# Side-chain changes in a minibinder against an Arc-type ribbon-helix-helix protein

The target was an Arc-type ribbon-helix-helix protein from Trichococcus, or possibly one domain of it. Its site was largely helical, mixing hydrophobic and charged side chains, and included a short acidic loop. The binder had 72 residues and met the site with two helices.

Target sequence: MYANNKVEIRVSGVSHSLKKELFRIVEQKQKALGTKRYSLSDLVVEVLEDYIGESYREEAQQEQREFMGAVAKEVAKIDAIDQKGNLLIQSLNANTGTLQKVLNEL

Starting binder: SAEDAGLSPIERRRARKERLKKMLRKQHRESNKKAEKLLEENAGSKKPKDIALKRIARLMIEHNNRIIRMVQ

Computed backbone of the complex, before any changes:
């Protein structure tokens, strides 16, 4: 699946100098990508996605810290983790690695 | 890959991001199944170790669901 339903967003108040700089960046990206199909709309969407992704990264990192702290408190109550606990921790570690990969791509 | 055939470089990047998010959601849902199974298998146990493991499993389910929601 390439994209969900797309909507249009109108932005006013864009100065002439900002527009010029945005098109300069578009040209640089077209050269780097080897294609003229990269557009101003693509740049704006990427910037907005990066901004949203940074917000998700911060929220997910805080959630991860709080979760790991709570888990550590419960683990401290266990004299030894048996096979059931080890399997649970392995799943947690795999999920943590995958989340980090996703957040780095956002 | 065949899924990326005919895509521009930008469309390929977006497709890869979507595949990673799908993999993350799948793994977290599978983790939930393991946590739920542990809760069921130890539902009646009052051993302190099993109580702690059940609390960890509940924490994992709550966490996994929040992560899945964040990256939809």

All structures and effects described here were computed, and none was confirmed by experiment. Each mutant was compared with its parent, the best design up to that point.

## 1. Aspartate 50 to glutamate

Asp50, in the binder's second helix, formed a salt bridge with target Lys84. Lengthening it to glutamate had a negative predicted effect. The complex could not be modelled with confidence, so the fate of the bridge was unknown, but keeping the charge was not enough.

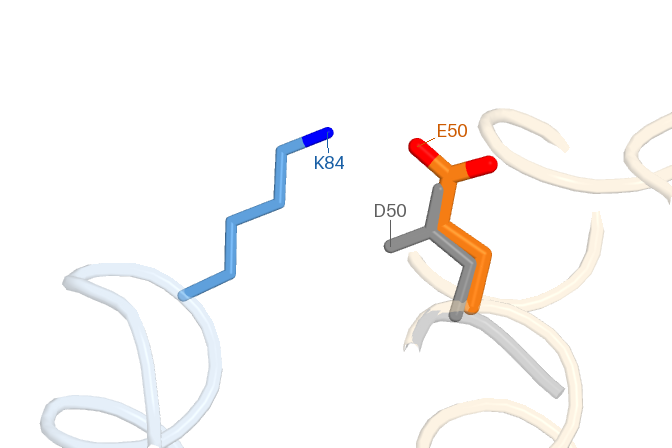
Aspartate 50 to glutamate beside target Lys84, with the old side chain gray, the new one orange and the target blue. Dashes in these pictures mark polar contacts in a single prediction; the text follows the consensus of the predictions, so the two can differ.

## 2. Alanine 35 to leucine

Ala35, in the binder's first helix, only grazed target Leu88. The predicted effect of leucine was negative, and no reliable arrangement of the chains emerged. The larger side chain may have lacked room.

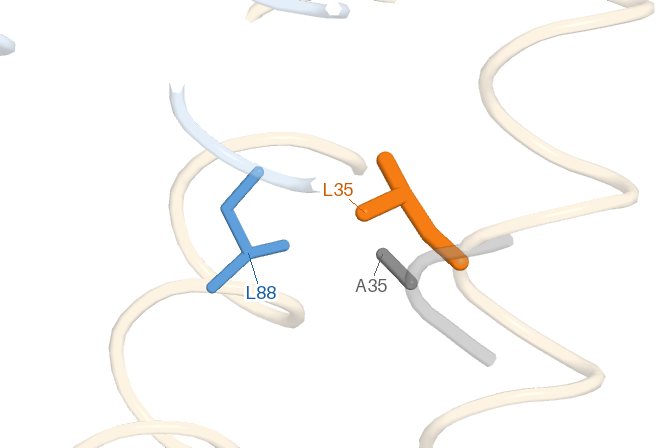
Alanine 35 to leucine, with target Leu88.

## 3. Leucine 7 to lysine

Leu7 lay in a binder loop and had no lasting contact with the target. Lysine was negative in the prediction and left the binder's placement uncertain. The contacts did not explain this.

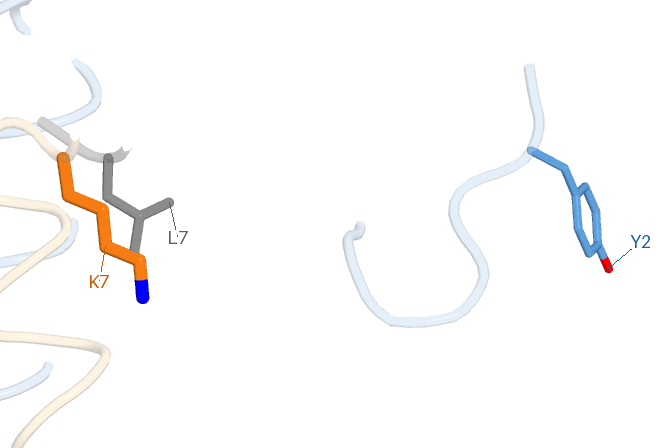
Leucine 7 to lysine, with target Tyr2.

## 4. Leucine 20 to isoleucine

In the binder's first helix, Leu20 rested against target Glu105. Its isomer, isoleucine, gave a negative predicted effect and no dependable model of the complex. Branching nearer the backbone may have suited this helical position less well.

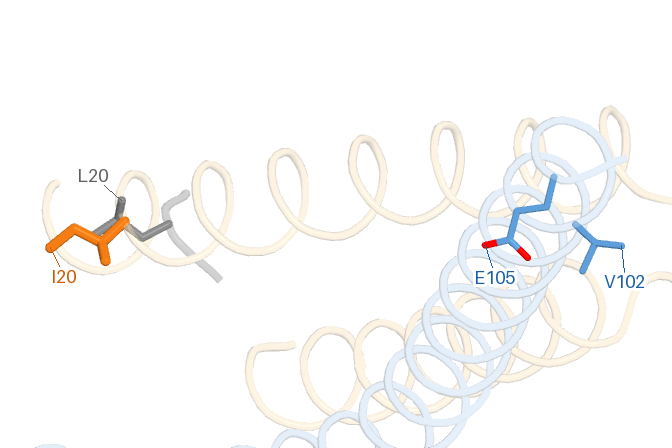
Leucine 20 to isoleucine, with target Val102 and Glu105.

## 5. Arginine 14 to glutamate

Binder Arg14, in the first helix, paired with target Asp42 while lying near the like charge of target Lys6. Reversing its charge had a negative predicted effect, and the binding geometry became uncertain. Repulsion from the target's acidic residues was a plausible cause.

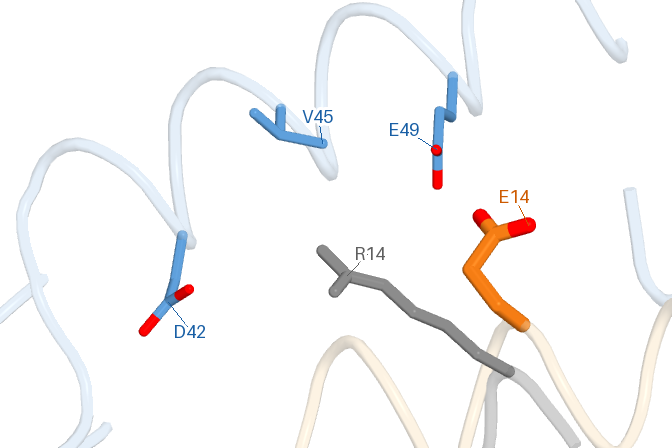
Arginine 14 to glutamate, with target Asp42, Val45 and Glu49.

## 6. Isoleucine 67 to lysine

Ile67, late in the binder's second helix, made hydrophobic contact with target Leu99. For lysine the predicted effect was negative, with no trustworthy placement of the binder. A charge was probably costly to bury against leucine.

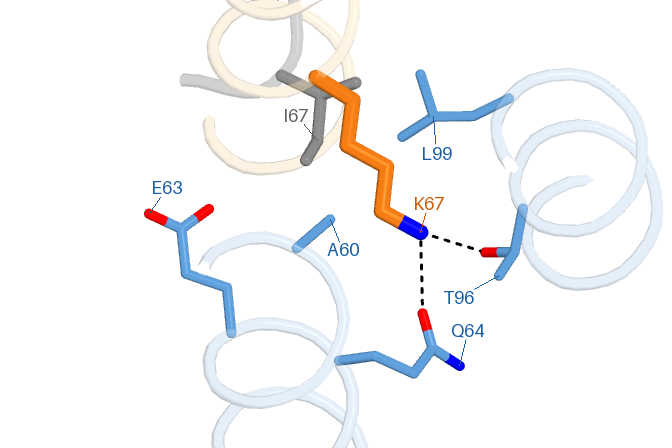
Isoleucine 67 to lysine, with target Ala60, Glu63, Gln64, Thr96 and Leu99.

## 7. Isoleucine 56 to leucine

From the binder's second helix, Ile56 touched target Val71, Glu74 and Leu88. Leucine was neutral in the prediction, and the parent was retained. The new side chain kept target Val71 and Leu88 but not Glu74. Elsewhere, binder Arg14 switched from target Asp42 to Glu49, and binder Leu59 left target Phe67. Keeping the hydrophobic partners of position 56 seemed sufficient.

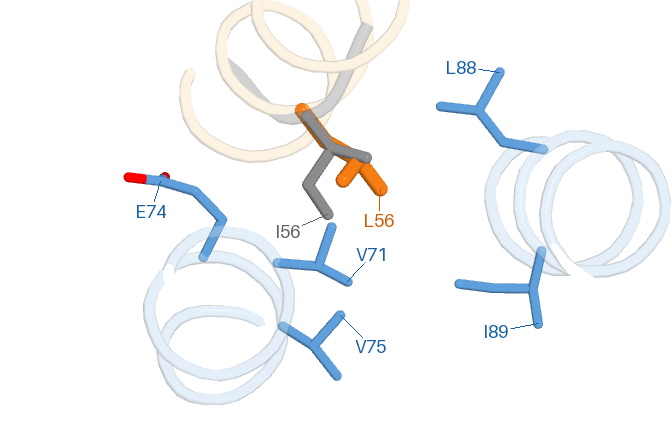
Isoleucine 56 to leucine, with target Val71, Glu74, Val75, Leu88 and Ile89.

## 8. Leucine 20 to alanine

Binder Leu20, which lay against target Glu105, was shortened to alanine. The predicted effect was negative, and the complex was poorly defined. Together with the isoleucine mutant, this suggested that both the reach and the shape of leucine mattered.

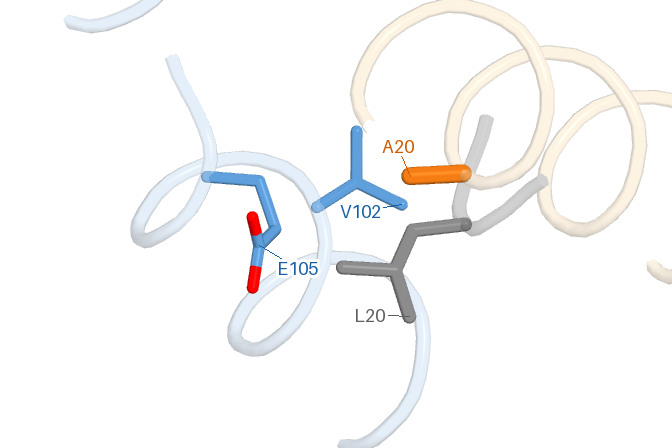
Leucine 20 to alanine, with target Val102 and Glu105.

## 9. Glutamate 3 to aspartate

Glu3, in the loop at the binder's amino terminus, had no regular target partner. Aspartate produced a negative predicted effect, again without a reliable complex. No contact accounted for this. The starting prediction may have been fragile enough for even mild changes to upset it, which also made the chemical explanations for the earlier losses tentative.

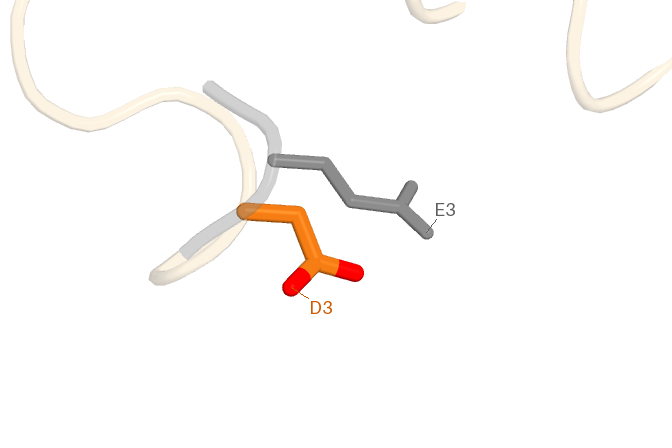
Glutamate 3 to aspartate, with no target residue near enough to draw.

## 10. Alanine 52 to valine

Ala52, early in the binder's second helix, touched Ile78 in the target's acidic loop. Valine had a large positive predicted effect, and this mutant became the parent.

Val52 reached target Glu74 and Lys77 as well as Ile78. Its added methyl groups probably filled space where the target helix met the loop, since the carbon stems of charged residues also offer nonpolar surface. Distant contacts shifted too. Binder Gln27 gained hydrogen bonds to target Asn95 and the Ala94 backbone, and binder Arg14 exchanged target Asp42 for Glu49. The gain came although binder Lys49 lost its salt bridge to target Asp82 and binder Leu53 left target Ile78.

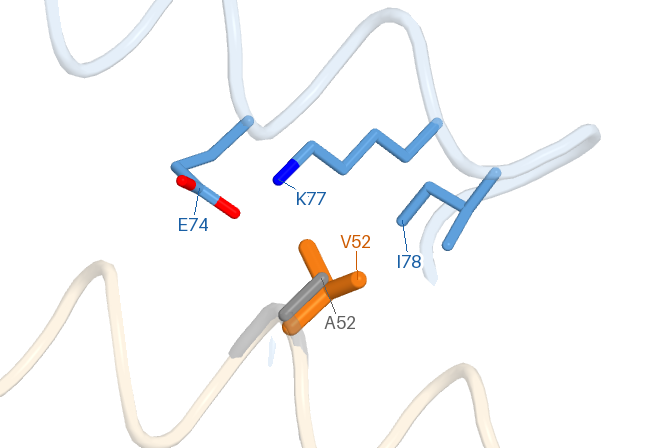
Alanine 52 to valine, with target Glu74, Lys77 and Ile78.

## 11. Glycine 6 to alanine

Gly6, in a binder loop, brushed target Arg37. The predicted effect of alanine was neutral, and the change was not kept. Ala6 found no consistent partner, suggesting that this position contributed little.

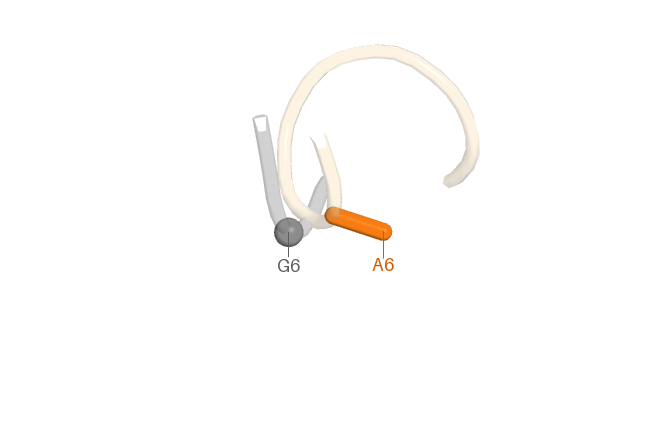
Glycine 6 to alanine, with no target residue near enough to draw.

## 12. Lysine 49 to aspartate

In the parent, Lys49 of the second helix leaned on target Ile78. With aspartate the predicted effect was positive, and the change was carried forward alongside Val52.

Asp49 touched target Ile78 and Asp79 and formed hydrogen bonds to the backbone of target Asp79 and Ala80. Binder Leu20 gained contact with target Val102 and binder Leu53 regained target Ile78, while binder Asn42 lost its hydrogen bond to target Lys84. Loops often leave backbone groups free for bonding, and engaging them apparently outweighed the nearby negative charge of target Asp79.

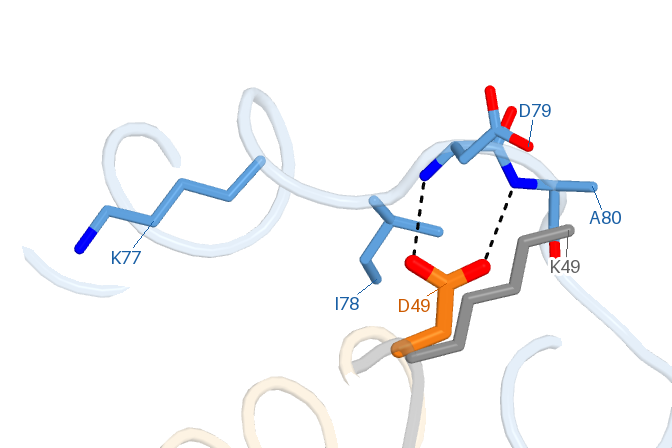
Lysine 49 to aspartate, with target Lys77, Ile78, Asp79 and Ala80.

## 13. Leucine 24 to tyrosine

Leu24, in the binder's first helix, sat against target Thr98, Leu99 and Val102. Tyrosine's predicted effect was strongly negative. It nevertheless kept those partners and added a hydrogen bond to the backbone of target Asn95, while binder Lys17 engaged target Glu105 and Leu106. However, binder Asp49 lost its packing with target Asp79 and its bond to Ala80, and binder Leu53 left target Lys84. The bulky ring may have shifted the binder at the expense of its fit near the loop.

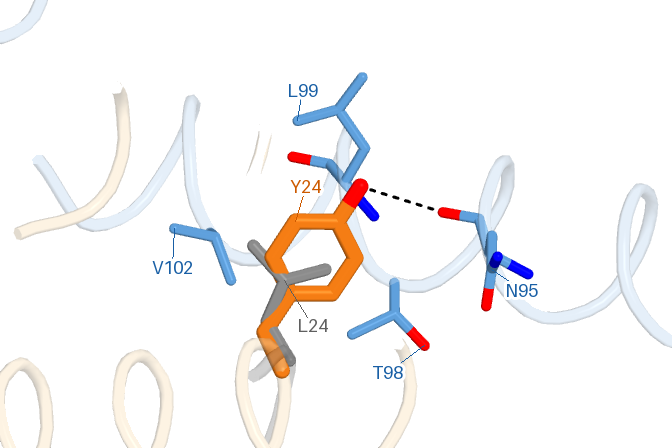
Leucine 24 to tyrosine, with target Asn95, Thr98, Leu99 and Val102.

## 14. Leucine 20 to isoleucine

Binder Leu20 now touched both Val102 and Glu105 of the target. In this parent, isoleucine had a large negative predicted effect. Both contacts survived, and binder Asn42 recovered its bond to target Lys84. Binder Gln27, however, lost its bond to target Ala94, and binder Asp49 loosened its hold on target Asp79 and Ala80. The local contacts did not explain the loss, though altered branching may have displaced the helix.

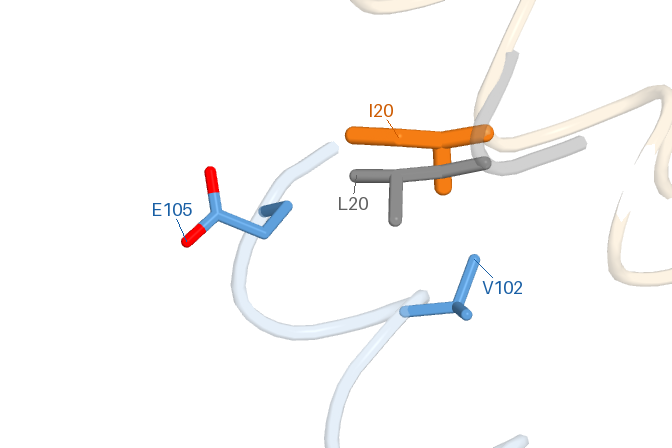
Leucine 20 to isoleucine, shown beside target Val102 and Glu105.

## 15. Leucine 38 to phenylalanine

Leu38, in the binder's first helix, contacted target Lys84 and Leu88. Phenylalanine proved neutral in the prediction and was not adopted. The ring kept the same partners. Binder Leu20 reached target Leu106 and binder Ile56 reached target Ile89, but binder Gln27 and Ser31 lost hydrogen bonds. These gains and losses may have cancelled.

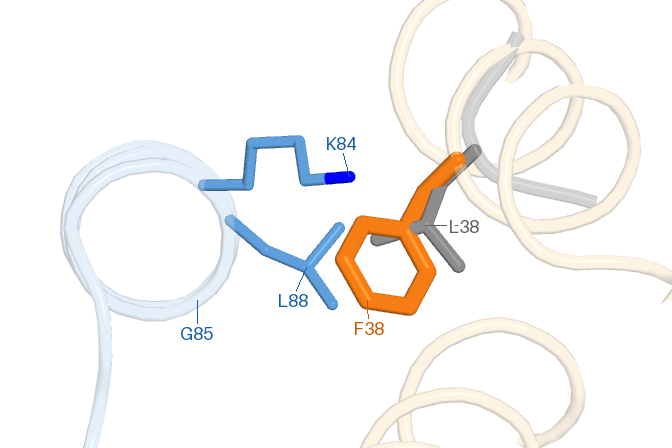
Leucine 38 to phenylalanine, with target Lys84, Gly85 and Leu88.

## 16. Aspartate 49 to tyrosine

Binder Asp49 held the target loop at Ile78, Asp79 and Ala80. Replacing it with tyrosine had a neutral predicted effect, so aspartate stayed. Tyr49 lay against target Ile78, Ile81, Asp82 and Lys84, and hydrogen-bonded to both the backbone and side chain of Asp82. Binder Asp50 no longer lay near that like charge, while binder Leu38 lost contact with target Lys84. Two very different residues thus served about equally, perhaps because both bonded to the loop backbone, which lysine had not.

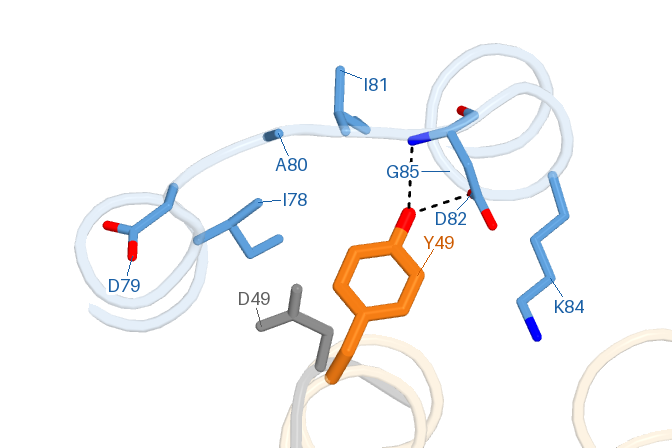
Aspartate 49 to tyrosine, with target Ile78 to Asp82, Lys84 and Gly85.

## 17. Asparagine 42 to phenylalanine

Asn42, late in the binder's first helix, rested on target Lys84. The predicted effect of phenylalanine was strongly negative, and the binder could no longer be placed reliably. A large nonpolar ring may have crowded the lysine while offering nothing to its amino group.

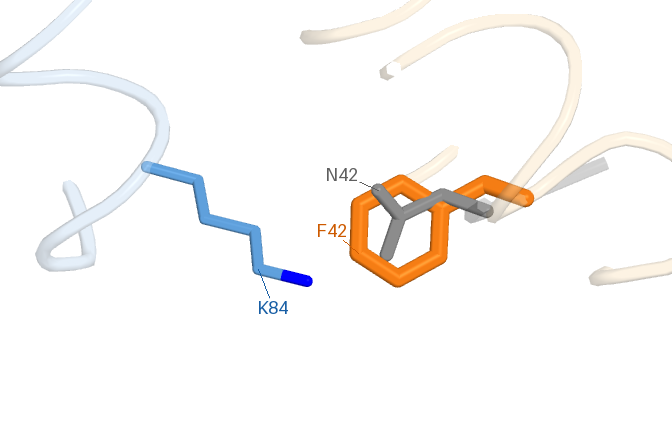
Asparagine 42 to phenylalanine, with target Lys84.

## 18. Glutamine 27 to methionine

Gln27, in the binder's first helix, hydrogen-bonded to target Asn95, Thr98 and the Ala94 backbone. Methionine brought a large negative predicted effect. It still touched target Asn95 and Thr98 but made none of those bonds. Nearby, binder Leu24, His28 and Ser31 lost interactions with target Thr98, Asn95 and Ser91, respectively, and new bonds from binder Lys17 and Asn42 did not compensate. The amide probably helped align this part of the interface.

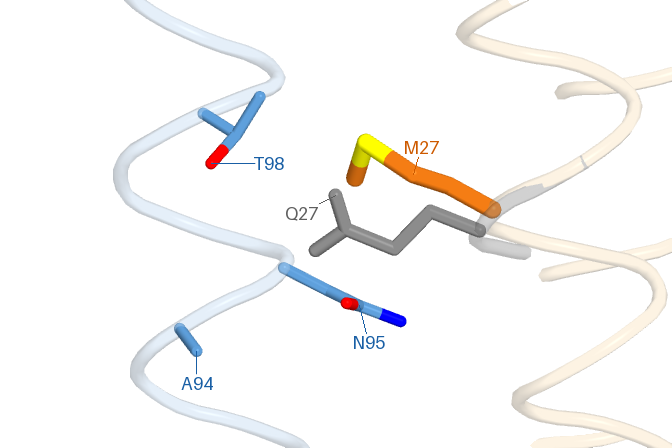
Glutamine 27 to methionine, with target Ala94, Asn95 and Thr98.

## The resulting design and the target's preferences

The best design combined alanine 52 to valine with lysine 49 to aspartate. It was predicted to be far better than the start, and its interface was modelled with confidence.

Final binder: SAEDAGLSPIERRRARKERLKKMLRKQHRESNKKAEKLLEENAGSKKPDDIVLKRIARLMIEHNNRIIRMVQ

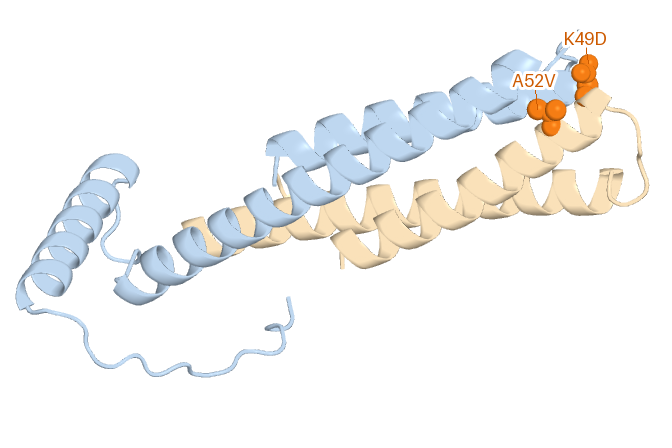
The final complex, with the target pale blue, the binder pale orange and the changed side chains, Asp49 and Val52, as orange spheres.

The predictions favored a binder that fitted closely at the target's acidic loop. This meant valine rather than alanine at binder position 52, and a residue able to bond to the loop backbone, aspartate or tyrosine, at position 49. Along the target helix from Ala94 to Glu105, they favored glutamine's amide at binder position 27 and leucine at 20 and 24. Binder positions 38 and 56 each tolerated another hydrophobic residue. Weaker evidence supported keeping binder Arg14 and Asp50 opposite their charged partners, a small Ala35 and a nonpolar Ile67.

The changes most clearly disfavored in the binder were aromatic bulk at 24 or 42, branching near the backbone at 20, and loss of hydrogen bonding at 27.